Side-chain swaps in a minibinder against a mycobacterial reductase C-terminal domain-containing protein

Target sequence: MPWFWSNQGDLRIQIVGVSDGHDDLVVRRSEDRITVLYYRDGVLIAADTVDNPRDHNAAKRALANGQTIDREAAADIEVPLKSLVRPV

Starting binder sequence: SDLFGFEGAEFETAEEQEKFQERAARKAFSMGLLSKDNAKFLIKIAKKIRNQLEDYLEEAEERGDLEFFRRKMRSLLGRFQRIFEALIAQQ

Predicted starting complex, target first:
Amino acid sequence: MPWFWSNQGDLRIQIVGVSDGHDDLVVRRSEDRITVLYYRDGVLIAADTVDNPRDHNAAKRALANGQTIDREAAADIEVPLKSLVRPV
Amino acid sequence: SDLFGFEGAEFETAEEQEKFQERAARKAFSMGLLSKDNAKFLIKIAKKIRNQLEDYLEEAEERGDLEFFRRKMRSLLGRFQRIFEALIAQQ
Repeated sequence: MPWFWSNQGDLRIQIVGVSDGHDDLVVRRSEDRITVLYYRDGVLIAADTVDNPRDHNAAKRALANGQTIDREAAADIEVPLKSLVRPV
Repeated sequence: SDLFGFEGAEFETAEEQEKFQERAARKAFSMGLLSKDNAKFLIKIAKKIRNQLEDYLEEAEERGDLEFFRRKMRSLLGRFQRIFEALIAQQ
């Protein structure tokens, strides 16, 4: 059903996990997108994204499965986060 | 420390929040805490947040629930603050 209002280009600021207690973070920024990954003792504990549903979903799934995302490789914004999911 | 005034900040309108967020980005840039490109990015986000809040205000009016709108203002301000602080910490 078409809506009479449009959300074309809606801003998506998505958060998963709780960043409190982090001791490290990684910022993945491109032109209009950002992902912030929060770590404690090398393990992903939270993620914030702006207009990056791929990164959000990868972080969400990793956290839901008790997994992490490789901290060092995540700094390379050309590498998809889903390929960096690792056992804890 | 609350150098940029985020703690306890409240606004009556989406425009007031946008201007606050933009001032924070410009202040951080002037202090050398943000690159020009990151400050521009944050200002773009502040404008997009205003647009989203105007949509939430319309919804709040239809529902008769202005507290819904105020909760969305606080939520988006907090999300802006997290991105703002992460970009500063990156440097």

The target is a reductase C-terminal domain-containing protein from Mycobacteriales, and the sequence may be just one domain of it. The site is a face of strands with adjoining loops. Target residues I13, I15, L25, V27, I34, V36 and V50, with L11 on a loop, form a nonpolar surface, bordered by the charged R29, D32, D48 and D51. The 91-residue binder lies across it with helices 2 and 3.

All structures and binding effects here are computed, so however plausible they look, none has been measured. Each variant is made from, and compared with, the reference, meaning the best design so far. The starting binder is the first reference.

Variant 1. The swap is R to E at position 79, in binder helix 3. R79 rests against target I13 and I15 and hydrogen-bonds to the backbone of I13. Predicted effect of the swap: affinity-enhancing. E79 still touches both isoleucines, but loses the hydrogen bond and brings a negative charge close to target D48. Binder I49 also leaves target L11, and binder I83 leaves target V50. These contacts do not explain the gain, though they suggest that arginine's hydrogen bond is dispensable. E79 is carried into the new reference.

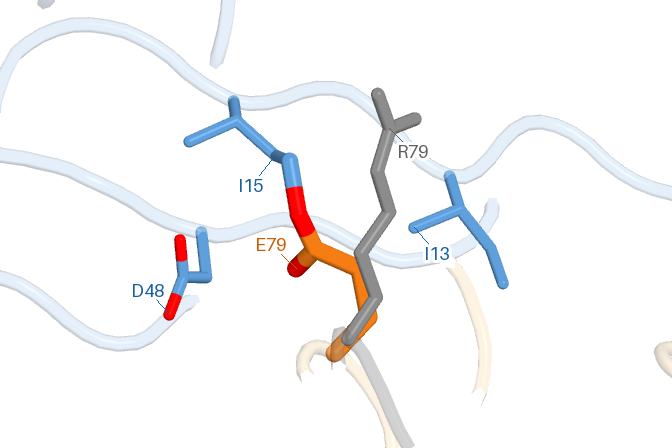
R to E at binder position 79 beside target I13, I15 and D48, with the old side chain gray, the new one orange and target residues blue. Each close-up shows one of several predicted models, with close polar atoms joined by dashes; the text counts only contacts that most of the models share.

Variant 2. The swap is F to M at position 41, in helix 2. The F41 ring lies against target R29, D32, R33 and I34. The calculation predicts weaker binding with this swap. M41 keeps R29, D32 and I34 but no longer reaches R33. Binder I83 regains target V50, while binder L87 loses target I34. Methionine is nonpolar but slender and flexible, and may fill this space less firmly than the ring does. F41 stays.

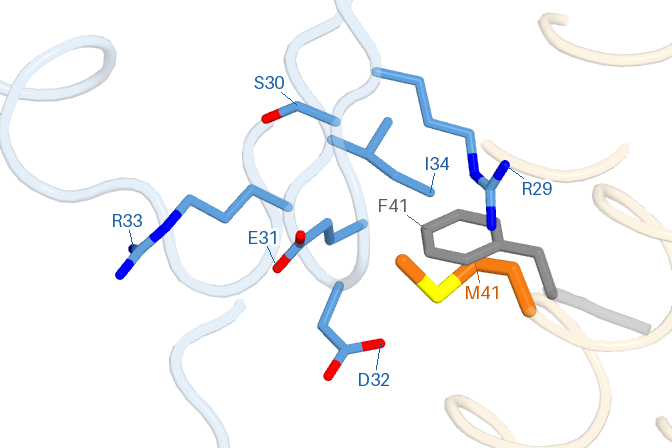
F to M at binder position 41, with the target stretch from R29 to I34.

Variant 3. The swap is A to E at position 86, in helix 3. The methyl group of A86 sits against target V36. With E86 in place, the binder is predicted to underperform the reference by a wide margin. The variant has no reliable modelled placement on the target, so its contacts cannot be read. A longer, charged side chain probably cannot be accommodated where the helix runs so close to a nonpolar strand. A86 stays.

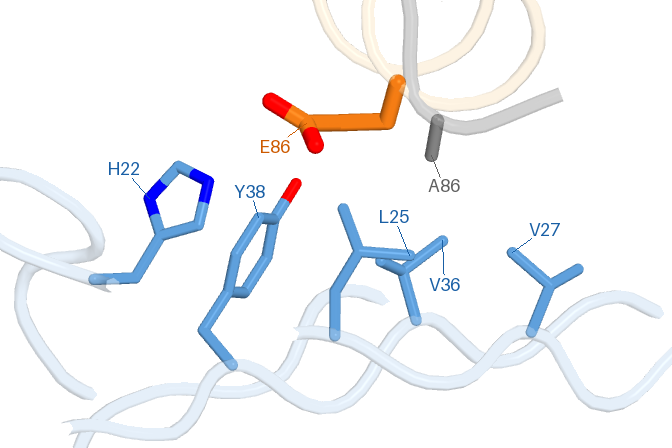
A to E at binder position 86, with target L25, V27, V36 and Y38.

Variant 4. The swap is K to V at position 48, in helix 2. K48 touches target L11 and forms a salt bridge with target D51. With V48 in place, predicted binding falls sharply. Valine keeps the L11 contact, but it is short and uncharged, and the salt bridge disappears. Binder Q52 gains a hydrogen bond to the backbone of target I13, which is not enough to compensate. The likely lesson is that lysine's reach and positive charge matter beside this acidic loop residue. K48 stays.

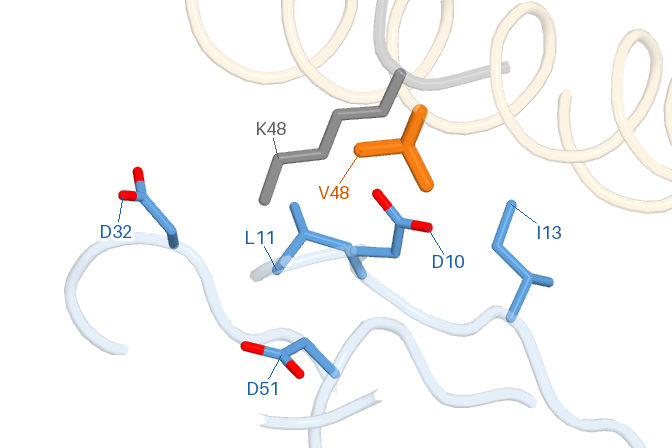
K to V at binder position 48, with target L11, D32 and D51.

Variant 5. The swap is A to R at position 86, again replacing the helix 3 methyl group that meets target V36. With R86, the expected affinity of the binder for the target drops steeply. As with glutamate, no trustworthy bound arrangement emerges. Since both signs of charge fare badly, the probable trouble is bulk, the cost of burying any charge here, or both. The reference keeps A86.

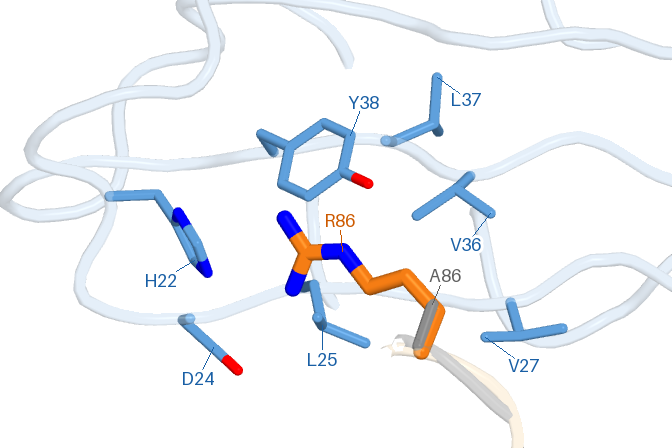
A to R at binder position 86, with the variant overlaid on the earlier design's pose near target L25, V27, V36 and Y38.

Variant 6. The swap is E to D at position 59, in helix 2. E59 has no lasting contact with the target. Predicted effect of the swap: roughly affinity-neutral. D59 makes no consistent contact either. Shortening a side chain away from the interface while keeping its charge presumably changes little that the target can sense. The reference keeps E59.

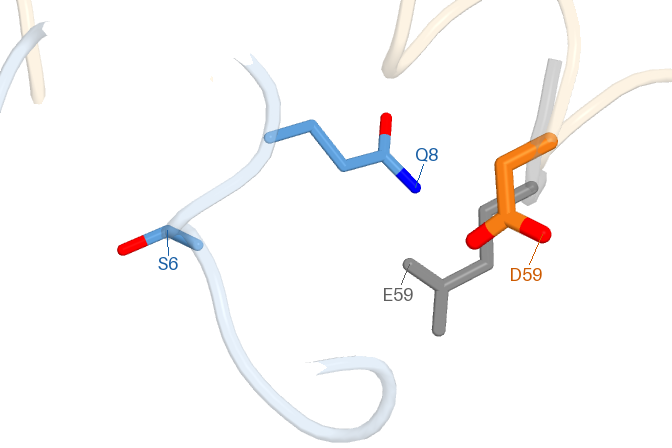
E to D at binder position 59, with target S6 and Q8.

Variant 7. The swap is N to L at position 38, in helix 2. The N38 amide hydrogen-bonds to target R29. The calculation predicts much weaker binding with this swap. L38 still lies against R29, but has no side-chain atom that can accept a hydrogen bond. Leucine and asparagine are similar in size, so the loss probably reflects chemistry: the arginine seems to need a polar partner here. N38 stays.

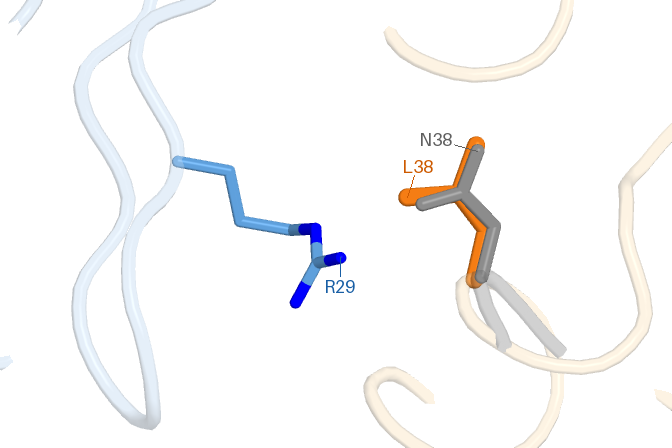
N to L at binder position 38, with target R29.

Variant 8. The swap is I to E at position 49, in helix 2. I49 makes a nonpolar contact with target I13. With E49 in place, the binder is predicted to fall far short of the reference. E49 still touches I13, and binder A86 picks up target L25, so the interface looks much the same. The likely cost is holding a carboxylate against a hydrophobic side chain, where it gives up water and finds no charged partner. I49 stays.

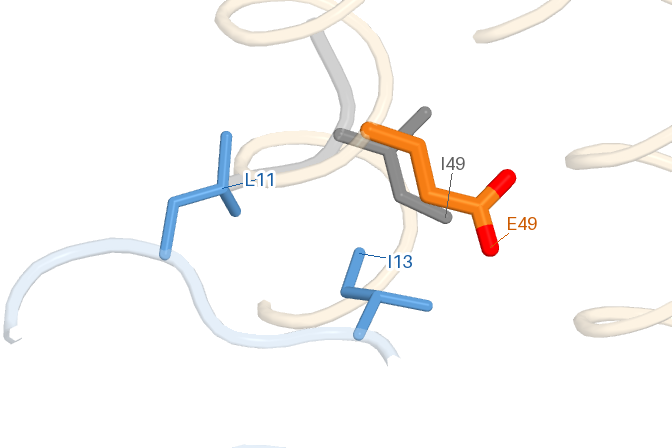
I to E at binder position 49, with target L11 and I13.

Variant 9. The swap is F to Q at position 41, where the ring contacts target R29, D32, R33 and I34. With Q41 in place, modelled binding falls a long way. Glutamine keeps R29 and I34 and adds a hydrogen bond to the backbone of target S30, but lets go of D32 and R33. The salt bridge from binder D37 to target R29 is also lost. The new hydrogen bond appears to be a poor trade for a nonpolar group covering I34 and the arginine's stem. F41 stays.

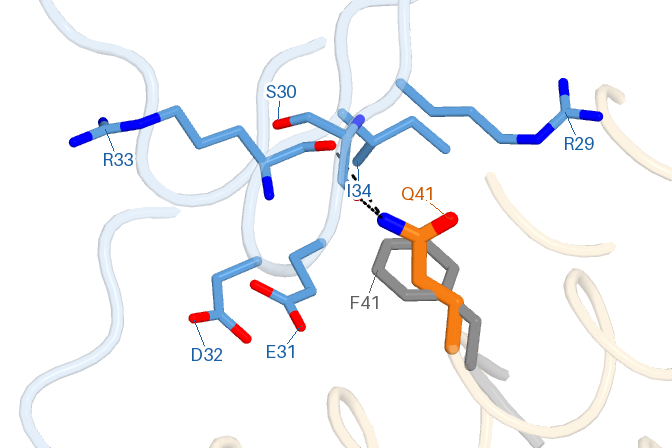
F to Q at binder position 41, with target R29, S30, D32, R33 and I34.

Variant 10. The swap is I to T at position 45, in helix 2. I45 only grazes target V50. With T45, the predicted affinity of the binder for the target rises. Threonine is just as loosely in touch with V50, and the changes appear further along the helix. Binder K48 leaves target L11, settles against D51 and hydrogen-bonds to the backbone of D32. Binder Q52 gains a hydrogen bond to the backbone of target I13. The smaller side chain may let helix 2 seat itself so that these neighbours engage better. T45 joins E79 in the new reference.

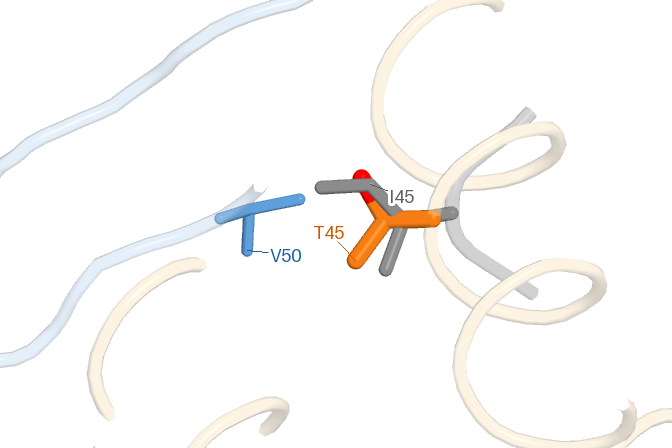
I to T at binder position 45, with target V50.

Variant 11. The swap is I to A at position 83, in helix 3. I83 presses against target I34 and D48. Predicted effect of the swap: strongly affinity-reducing. The model no longer places the binder on the target with any confidence. Trimming isoleucine to a methyl group probably leaves a gap in the middle of the interface and removes a hydrophobic anchor. I83 stays.

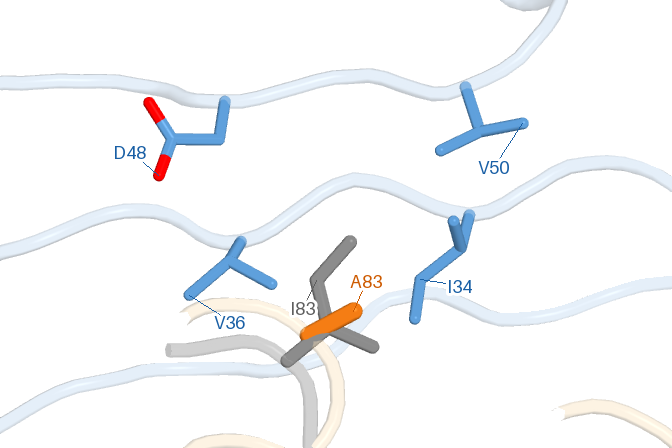
I to A at binder position 83, with target I34, V36, D48 and V50.

Variant 12. The swap is F to Y at position 41, adding a hydroxyl to the ring that meets target R29, D32, R33 and I34. The calculation predicts a large loss of binding. Y41 keeps all but R33, yet the binder moves on the target. Binder K48 loses its salt bridge and close contact with target D51, along with its hydrogen bond to the D32 backbone. Binder Q52 gains a hydrogen bond to the backbone of target L11. The hydroxyl may have no room here, displacing helix 2 at the expense of K48. F41 stays.

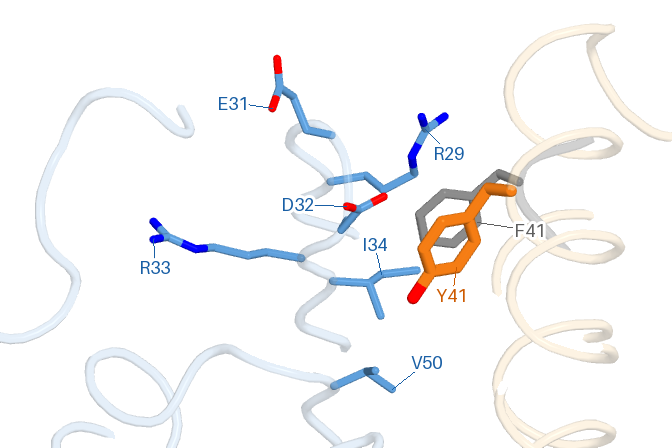
F to Y at binder position 41, with target R29, D32, R33, I34 and V50.

Variant 13. The swap is D to K at position 55, in helix 2. D55 lies near target D10 in the starting design, but has no persistent target contact in the reference. With K55 in place, the binder is predicted to underperform the reference. K55 does form a salt bridge with D10, and binder D37 gains a backbone hydrogen bond with target R29. However, binder K48 returns to target L11, giving up its close fit against D51 and its bond to the D32 backbone, and binder Q52 loses its bond to I13. The new pair at the rim may pull the helix out of the seating that came with T45. D55 stays.

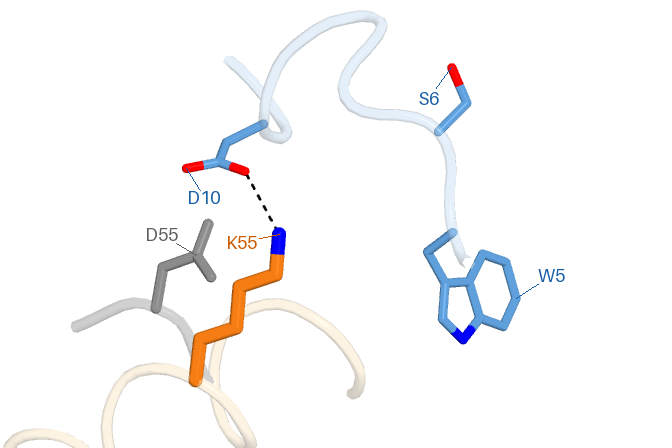
D to K at binder position 55, with target W5, S6 and D10.

Variant 14. The swap is F to L at position 41, whose ring sits against target R29, D32, R33 and I34. With L41 in place, predicted binding stays about level. Leucine keeps R29, D32 and I34, and binder K44 moves against target D32. Binder D37 loses its salt bridge to target R29, and binder L87 loses target I34. Since leucine also misses R33, that contact alone is unlikely to explain the results with M, Q and Y. The position seems to suit a firm, purely hydrocarbon side chain, aromatic or not. With no clear gain, F41 stays.

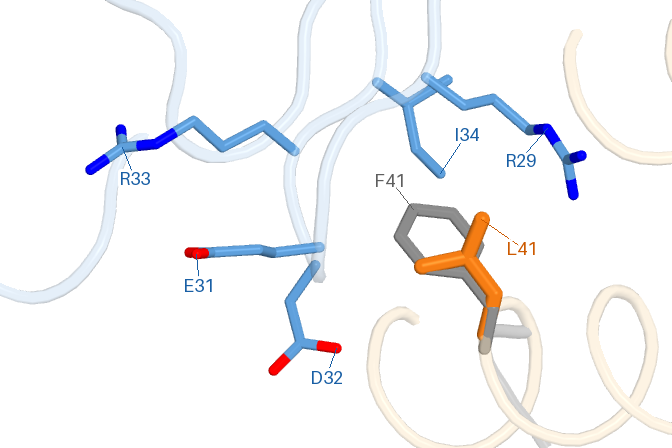
F to L at binder position 41, with target R29, D32, R33 and I34.

Variant 15. The swap is R to H at position 82, in helix 3. R82 lies along target Y38 and forms a salt bridge with target D48. With H82, the computed affinity of the binder for the target falls heavily. Histidine only brushes S19, Y38 and D48. Binder D37 also loses its salt bridge to target R29, and binder Q52 comes away from target I13. Being shorter and mostly neutral, histidine probably cannot replace the ion pair, and the distant losses suggest that the whole interface loosens. R82 stays.

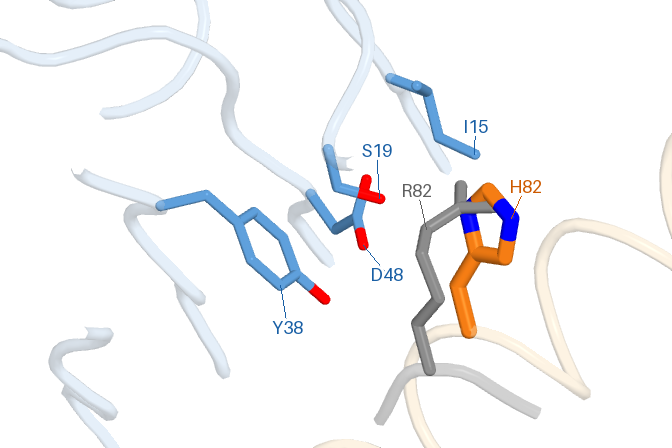
R to H at binder position 82, with target I15, S19, Y38 and D48.

Variant 16. The swap is E to Q at position 62, in helix 2. E62 makes only glancing contact with target M1. Predicted effect of the swap: essentially affinity-neutral. Q62 has no regular partner on the target. This position lies outside the main site, where removing a charge apparently matters little. The reference keeps E62.

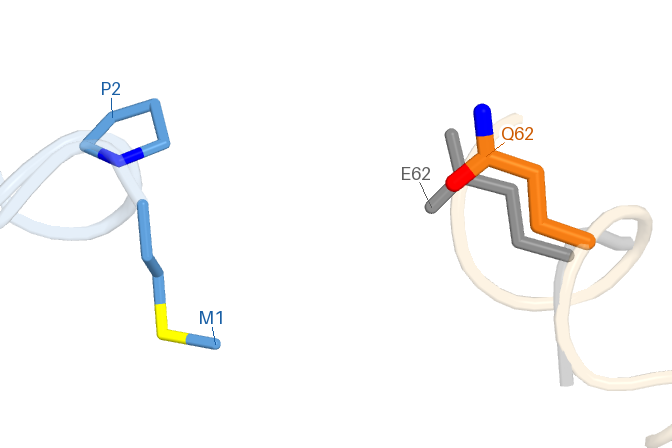
E to Q at binder position 62, with target M1 and P2.

Variant 17. The swap is E to V at position 79, in helix 3. E79 now touches target I15 and D48 and hydrogen-bonds to the backbone of T49, with its negative charge close to that of D48. The calculation predicts stronger binding with this swap. V79 gives up the hydrogen bond and nestles against I13, I15 and D48. Binder I83 loses target D48, and binder K48 comes against target R12 despite their like charges. Valine probably wins by offering the isoleucines a compact nonpolar partner while removing the repulsion with D48. V79 is carried forward.

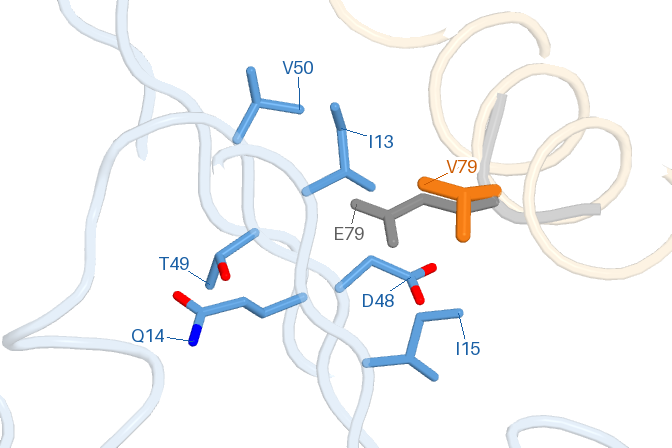
E to V at binder position 79, with target I13, I15, D48 and T49.

Variant 17 is the best design overall. It differs from the start by I to T at position 45 and R to V at position 79, the latter reached by way of E. It is predicted to bind far better than the starting binder, and its interface is modelled with confidence.

Final binder sequence: SDLFGFEGAEFETAEEQEKFQERAARKAFSMGLLSKDNAKFLIKTAKKIRNQLEDYLEEAEERGDLEFFRRKMRSLLGVFQRIFEALIAQQ

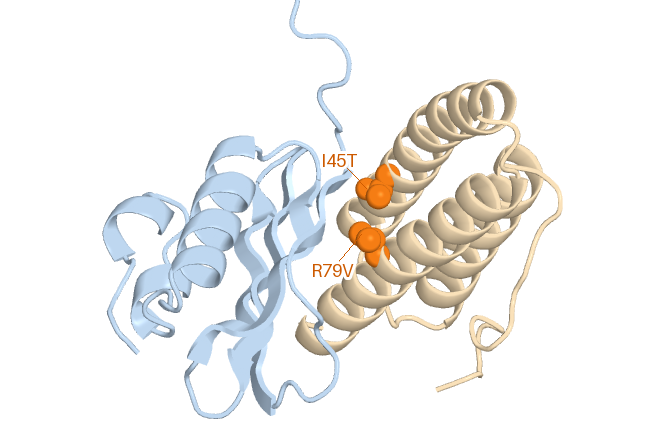
The final complex, with the target pale blue, the binder pale orange and the side chains that differ from the start shown as orange spheres.

Against this target, the predictions favor a close nonpolar fit over the strands. That means a compact hydrophobic residue at binder position 79 for target I13 and I15, isoleucine at 49 for I13, and a full-sized hydrophobic residue at 83 for I34. Position 86 does best as a small alanine against target L25 and V36. Position 41 takes F or L against target R29, D32 and I34, and position 45 does better with T than with I.

Around that core, the predictions favor polar side chains with the right reach and charge: binder N38 for target R29, binder K48 for target D51 and the D32 backbone, and binder R82 for target D48 and Y38. The final model also pairs binder D37 with target R29, K44 with target D32, and Q52 with the backbone of target R12 and I13, although those binder positions are not varied here. Conservative swaps at 59 and 62 make little predicted difference.

The predictions disfavor charge at 49, long charged side chains at 86, trimming 83 to alanine, and M, Q or Y at 41. They also disfavor giving up the polar pairings at 38, 48 and 82. A new hydrogen bond or salt bridge, as with Q41 or K55, is no assurance of better predicted binding when established contacts are lost along with it.